# Designing a minibinder against UPF0225 protein PS2015_2997

The target is UPF0225 protein PS2015_2997 from Gammaproteobacteria, or possibly one domain of it. Its site spans helices, strands and loops, mixing aromatic and acidic side chains.

Target sequence: MDKDKCYPQTCPCDSGKRYAACCGPLHTGKHHARTAKQLMRSRYSAFAIGGLGDYLLQTWHPDTRPAVSAQDMGASDTDWVKLEVLDSSQSGDSAMVEFKAYWCDDDGQVQVHHERSRFIRVGGRWYYVDAVSTFGA

Starting binder, 89 residues: MIELTFEVIIRDDDDNIVARDRERVRVRNNDEEINRESYRAVRRLLKRQGVPLGFLAFQLIRDSSRSRVPRSVRYRKGRRRNRVDVRIL

In silico complex, binder last:
């Protein structure tokens, strides 16, 4: 990471914390997500910031991971503006996280993506697997 | 070289087609290039239609070692609750 590059002060995941104290250490690899909810927040932040395709690929379960380059994965095409975590549950090494991710379209209108996502823990590390449900509302 | 044609179809709550778009690409007939160019083609199609990228684009593309069955993803734009389907023709 470029030491002089400005990263967001407030974490994009809407935890209310500073980036350096929230998703930043996960993106740099200093820490690993301890919960599926934390992983989901950090992946949202990576999409919102852009240029973090290596992180997104490394945290994607190999069975469902798309076969694309880190450059393509890290491309920032959607203006993600807000995250709302609605629910999270864990049973052993399996977890679900339900969230709304808000994005600003080309007309300046805020739209919502509502998803329930599956996560699994392998070797002490959490991975995103896939969306179990996506909601139109 | 082979030619692939990708189609995006967007439907509303009443199952009416509200958008349709296609993109044709020429690729080498190997899994790596097919996967890469499929992802890029779908991404371009979704961007042209104003579908949020990131979460959605990756869920619509699968490893080429498996059948390329289209996936449906729902998203909201304004009051519209849309479904986007992607397929290879």

All structures and binding effects here are computed, and none is measured. Each variant is built on and compared with the incumbent, the best design so far. Substituted residues belong to the binder, and their contact partners to the target.

## Variant 1

The first substitution is leucine 56 to serine, in the second helix. The starting design has no reliable pose, so the leucine's contacts are unknown.

The variant is predicted to bind better and becomes the incumbent. Ser56 hydrogen-bonds to Glu115 through both backbone and side chain. Its hydroxyl probably suits this carboxylate better than a hydrocarbon does.

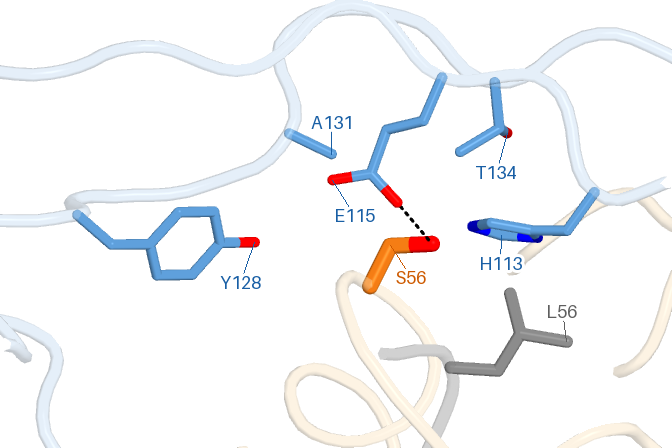
Leucine 56 to serine near Glu115 and Tyr128, with the old side chain gray, the new one orange and target residues blue. In every panel, a dashed line is a polar contact in that particular model; a bond that most other predictions lack is treated as absent in the text.

## Variant 2

In the first helix, asparagine 35 to glutamine lengthens a side chain that grazes Ala67.

Predicted binding is essentially unchanged, so the incumbent stays. Gln35 packs against Ala67, apparently to little benefit.

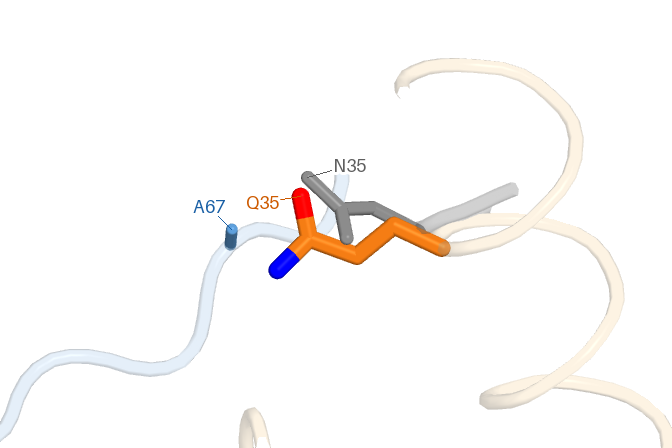
Asparagine 35 to glutamine beside Ala67.

## Variant 3

Phenylalanine 55 to methionine changes a loop residue nestled among Tyr44, Phe47, Trp80, Phe99, Ala101 and His113.

Predicted affinity decreases, and Phe55 stays. Methionine keeps most of these partners and gains a backbone hydrogen bond to Tyr128, but loses Ala101. A flexible chain probably fills this aromatic pocket less well than a phenyl ring.

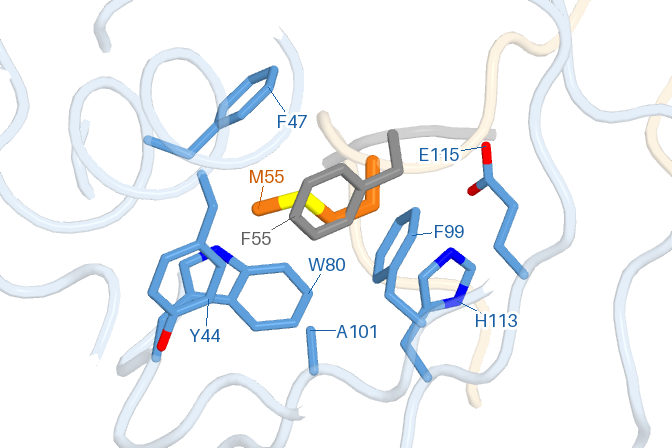
Phenylalanine 55 to methionine among Tyr44, Phe47, Trp80 and Phe99.

## Variant 4

Valine 27 to alanine, in the second strand, accompanies leucine 53 to methionine, in a loop. Val27 has no lasting target contact, while Leu53 packs against Asp77 and hydrogen-bonds to Thr78 through its backbone.

The pair is predicted to be tolerated, without displacing the incumbent. Ala27 still has no partner, and Met53 reproduces the leucine's contacts.

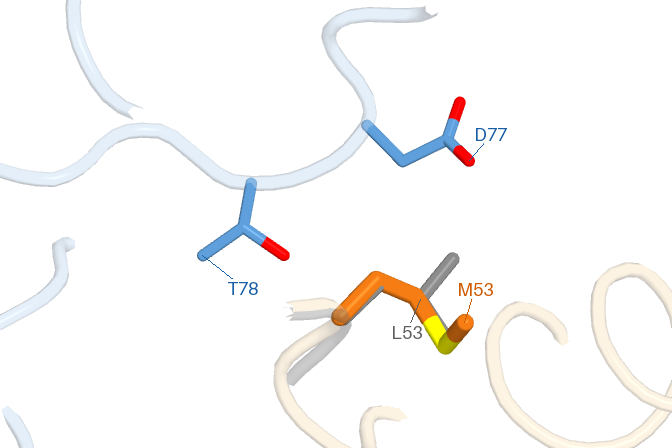
Leucine 53 to methionine near Asp77 and Thr78.

## Variant 5

Asparagine 35 to glutamine returns with glycine 54 to valine. Asn35 grazes Ala67, and the loop glycine lightly touches Phe47 and Trp80.

This variant is predicted to bind worse and is dropped. No reliable pose emerges. Since Gln35 alone is neutral, valine is the likely cause, perhaps crowding the aromatic rings or straining the loop.

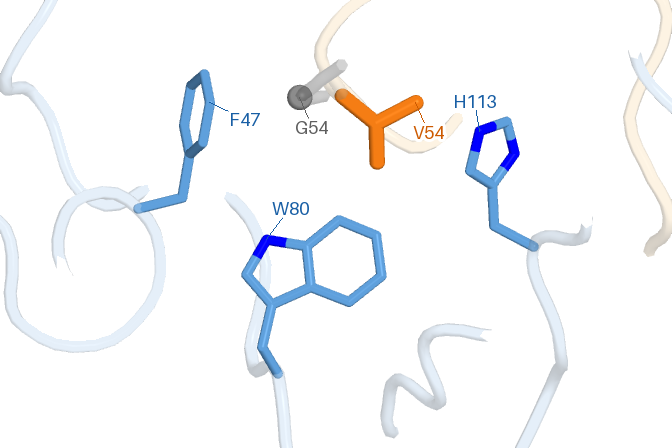
Glycine 54 to valine near Phe47, Trp80 and His113.

## Variant 6

Proline 52 to alanine is paired with phenylalanine 58 to glycine. The loop proline rests on Trp80 and Trp103, and Phe58, in the second helix, on Phe47, Trp60 and Met73.

Predicted binding is weaker, so neither is kept. The pose becomes uncertain. Glycine removes a large hydrophobic surface and may loosen the helix, though the two effects are not separated.

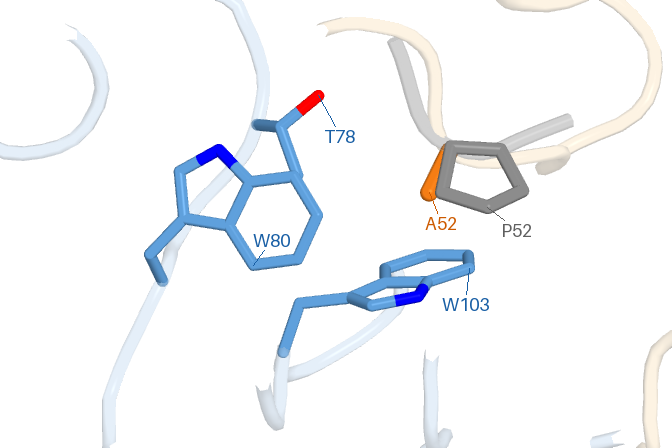
Proline 52 to alanine near Trp80 and Trp103.

## Variant 7

This variant combines aspartate 13 to glutamate, asparagine 35 to glutamine and arginine 74 to tyrosine. Loop residue Asp13 has no steady partner, and Asn35 grazes Ala67. Arg74, in the third strand, packs on Phe135 and makes a backbone hydrogen bond to Thr134.

Predicted affinity holds about level, and the incumbent stands. Glu13 and Gln35 change little, while Tyr74 loses the arginine's contacts. New packing of binder Lys47 on Asp77 may compensate.

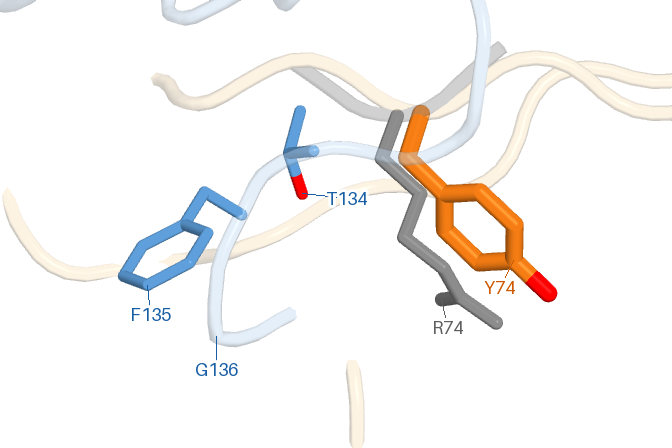
Arginine 74 to tyrosine near Thr134, Phe135 and Gly136.

## Variant 8

Here the substitutions are isoleucine 34 to lysine, phenylalanine 58 to glycine and lysine 77 to arginine. Ile34, in the first helix, has no steady partner. Phe58 packs on Phe47, Trp60 and Met73, and third-strand Lys77 brushes Asp105, Asp107 and Gln111.

The combination is expected to reduce affinity and is discarded. Arg77 forms salt bridges with both aspartates, but Gly58 only skims Trp60 and Pro66, and Lys34 finds no partner. As in variant 6, losing the ring is a plausible cause.

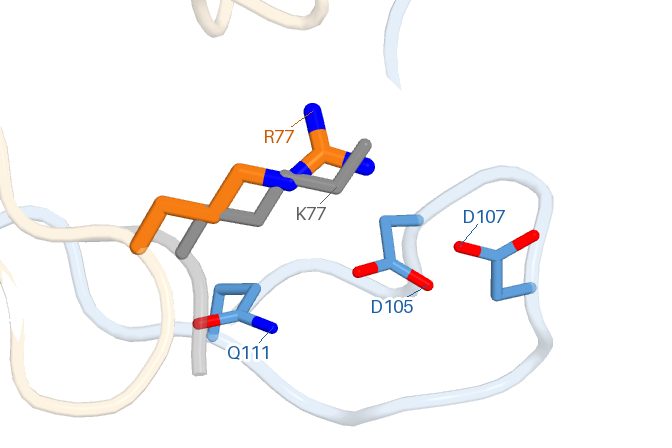
Lysine 77 to arginine near Asp105, Asp107 and Gln111.

## Variant 9

Arginine 76 to glutamate, in the third strand, comes with aspartate 85 to valine, in the fourth. Arg76 packs on Ala137 and hydrogen-bonds to its backbone, while Asp85 has no steady partner.

Predicted affinity increases, and both carry forward. Glu76 packs on Val112, and their backbones hydrogen-bond, as in strand pairing. Val85 finds no partner but might stabilize its strand, since valine favors that conformation. Either could contribute.

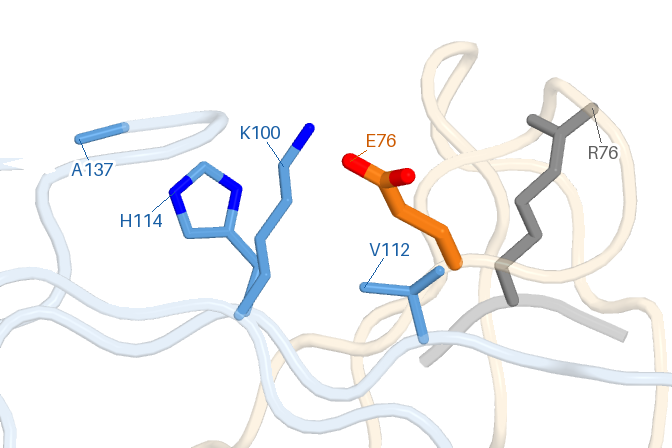
Arginine 76 to glutamate near Val112 and Ala137.

## Variant 10

Asparagine 35 to tyrosine joins tyrosine 75 to leucine. Asn35 now packs on Ala67, and third-strand Tyr75 brushes Val112 and His113.

The pair is predicted to be damaging and is dropped. Tyr35 packs on Pro66 and Ala67 and hydrogen-bonds to the latter's backbone, but Leu75 loses contact. Binder Tyr39 also leaves Asp72, and the Glu76 backbone bond to Val112 disappears. These losses may outweigh the gains.

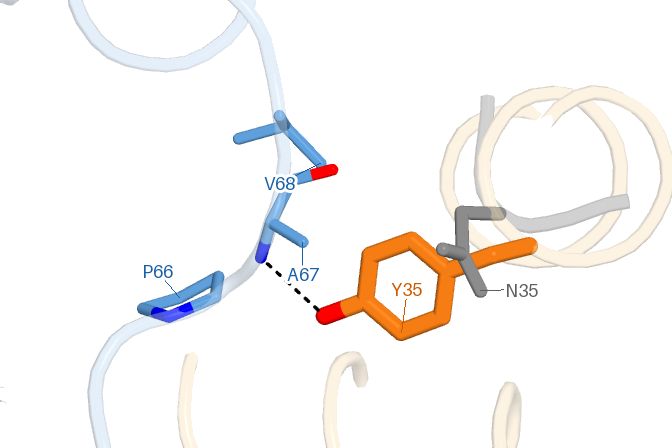
Asparagine 35 to tyrosine near Pro66, Ala67 and Val68.

## Variant 11

Next come proline 52 to alanine, arginine 74 to tyrosine and asparagine 82 to arginine. Pro52 rests on Trp80 and Trp103. Arg74 now hydrogen-bonds with His113 and Phe135 and packs on Phe135 and Gly136, while fourth-strand Asn82 has no steady partner.

Predicted binding is stronger, making this the incumbent. Ala52 keeps both tryptophans and adds Thr78, Tyr74 packs on Ser133, and Arg82 remains free. Binder Phe58 gains Pro66, while Leu53 loses its bond to Thr78. The contacts do not clearly explain the improvement.

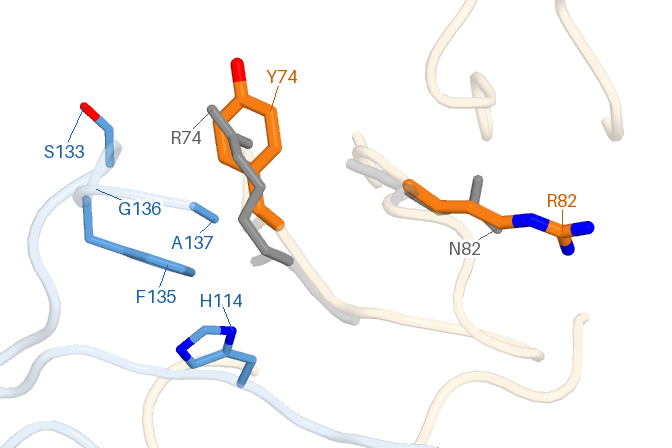
Arginine 74 to tyrosine and asparagine 82 to arginine, with Ser133, Phe135 and Gly136.

## Variant 12

Alanine 57 to methionine, in the second helix, is combined with lysine 77 to arginine. Ala57 lightly touches His113, as Lys77 does Gln111.

The variant is predicted to bind much better and takes over as incumbent. Met57 packs on His113, while Arg77 packs on Gln111 and forms a salt bridge with Asp105. Binder Tyr74 trades Ser133 for a backbone bond to Thr134, and Glu76 loses its bond to Val112. Both new side chains probably turn glancing contacts into firmer ones, though their shares are unknown.

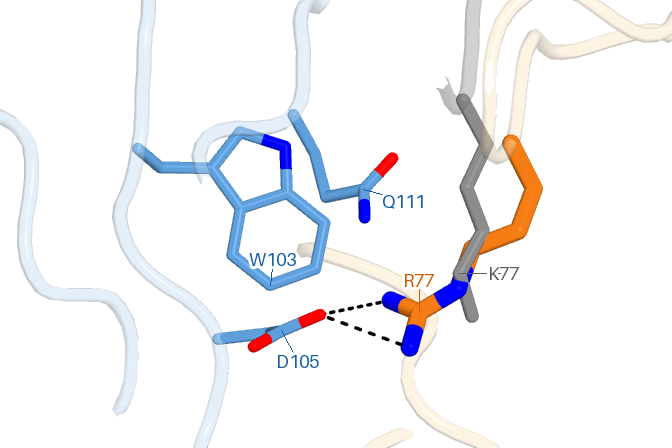
Lysine 77 to arginine near Trp103, Asp105 and Gln111.

## Variant 13

Phenylalanine 55 to tyrosine accompanies tyrosine 74 to proline. Phe55 occupies the aromatic pocket, and Tyr74 makes its backbone bond to Thr134.

Predicted affinity decreases sharply, and neither is kept. The model finds no dependable pose. The pocket may not accommodate a hydroxyl, and proline, lacking an amide hydrogen, may disrupt the strand.

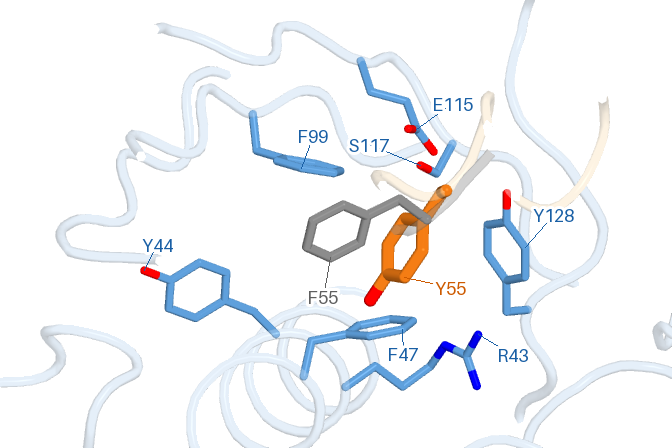
Phenylalanine 55 to tyrosine among Tyr44, Phe47, Phe99 and Tyr128.

## Variant 14

This variant carries arginine 43 to tyrosine and glycine 54 to tyrosine. Arg43, in the first helix, packs on Asp77 and hydrogen-bonds to the Ala75 backbone. Gly54 grazes Phe47, Trp80 and His113.

Predicted binding is far weaker, so the incumbent stays. The pose shifts, with Tyr43 against Asp72 and Tyr54 against Trp80 and His113. Salt bridges from binder Arg40 to Asp72 and Lys47 to Asp106 break, although Lys47 gains one with Asp77. Bulk at 54, lost charge at 43, or both may be responsible.

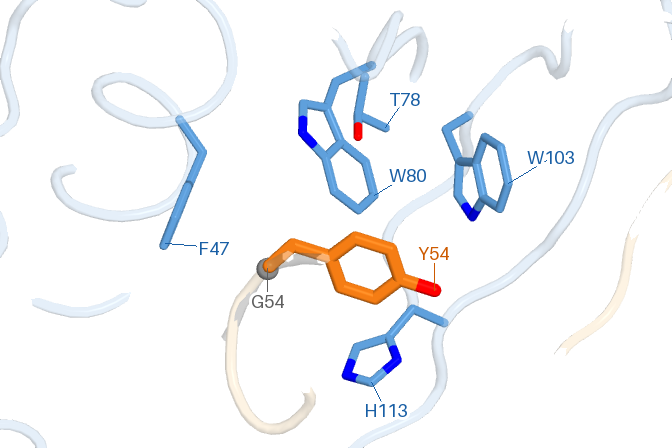
Glycine 54 to tyrosine near Phe47, Trp80 and His113.

## Variant 15

Alanine 52 to lysine is paired with tyrosine 75 to phenylalanine. Ala52 sits on Trp80 and Trp103, and Tyr75 now brushes Phe135.

The pair is expected to reduce affinity greatly and is discarded. Lys52 contacts Thr78 and Trp103 but loses Trp80, while Phe75 grazes Thr134. Binder Lys47 and Arg77 lose their salt bridges, and Ser56 its bond to Tyr128. A long, charged side chain may fit poorly against the tryptophans.

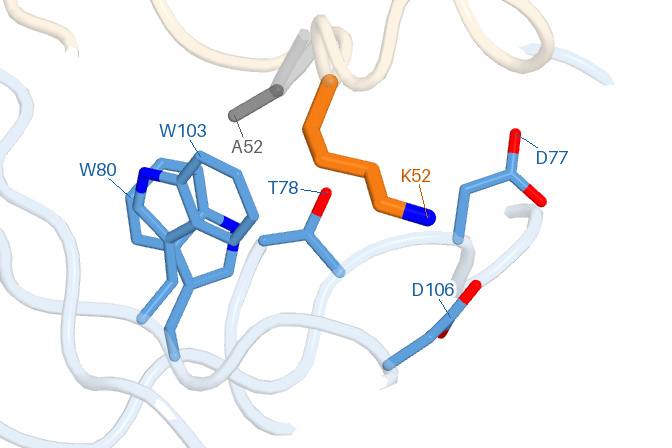
Alanine 52 to lysine near Thr78, Trp80 and Trp103.

## Variant 16

The substitutions are glycine 54 to methionine, serine 56 to arginine and glutamate 76 to histidine. Gly54 skims Phe47, Trp80 and His113, Ser56 hydrogen-bonds to Glu115 and Tyr128, and Glu76 packs on Val112.

This variant is predicted to bind much worse and is dropped. Met54 enters the aromatic pocket, apparently pushing binder Phe55 off Tyr44 and Trp80. Arg56 packs on Glu115 without the serine's hydrogen bonds, and His76 makes only light contacts. Any of these could contribute.

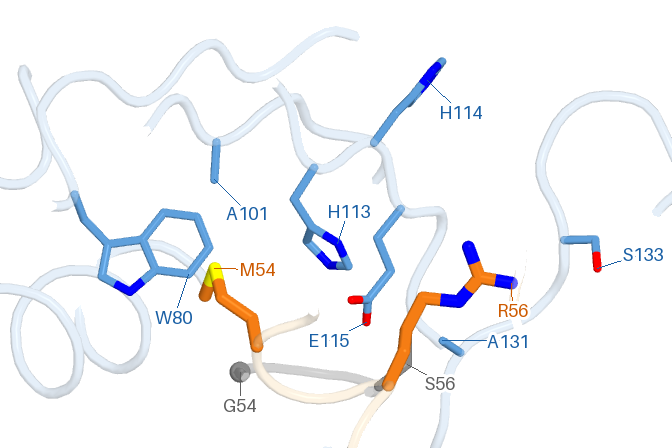
Serine 56 to arginine and glycine 54 to methionine, with Trp80, His113 and Glu115.

## Variant 17

Phenylalanine 55 to histidine changes the ring lodged among Tyr44, Phe47, Trp80, Phe99, Ala101 and His113.

The substitution is predicted to be highly damaging and is not kept. His55 retains only Phe47 of these, instead touching Trp60 and Tyr128 and hydrogen-bonding to target Arg43. Binder Ser56 also loses its backbone bond to Glu115. The smaller, polar ring seems ill suited to this hydrophobic pocket.

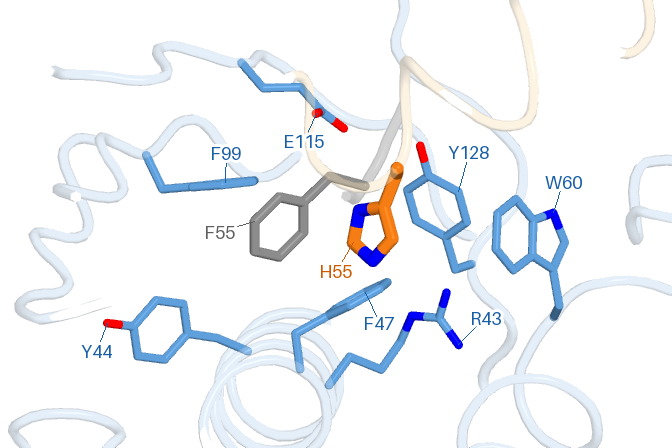
Phenylalanine 55 to histidine near target Arg43, Phe47, Trp60 and Tyr128.

## What this target wants

The best design is variant 12, which also carries the substitutions of variants 1, 9 and 11. It is predicted to bind far better than the start, with a confidently modelled interface.

Final sequence: MIELTFEVIIRDDDDNIVARDRERVRVRNNDEEINRESYRAVRRLLKRQGVALGFSMFQLIRDSSRSRVPRSVYYERGRRRRRVVVRIL

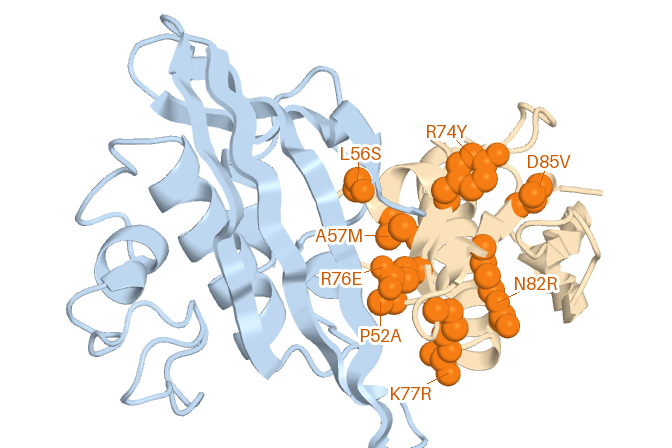
The final complex, with the target pale blue, the binder pale orange and side chains that differ from the start as orange spheres.

The predictions favor a hydrophobic core on the binder: Phe55 in the aromatic pocket, Phe58 against Phe47, Trp60, Pro66 and Met73, and Met57 on His113. Beside it they favor compact residues, with Ala52 on the tryptophans, glycine at 54, and Ser56 offering a hydroxyl to Glu115.

Around that core, the models pair basic binder residues with target aspartates: Arg40 with Asp72, Arg43 with Asp77, Lys47 with Asp106 and Arg77 with Asp105. Binder Tyr39 adds contact with Asp72, and Tyr74 and Gly78 make backbone bonds to Thr134 and Gln111.

The predictions argue most directly against methionine or histidine at 55. They also disfavor enlarging Gly54, stripping the ring from 58, and placing lysine at 52, arginine at 56 or proline at 74, although that evidence comes only from combined substitutions.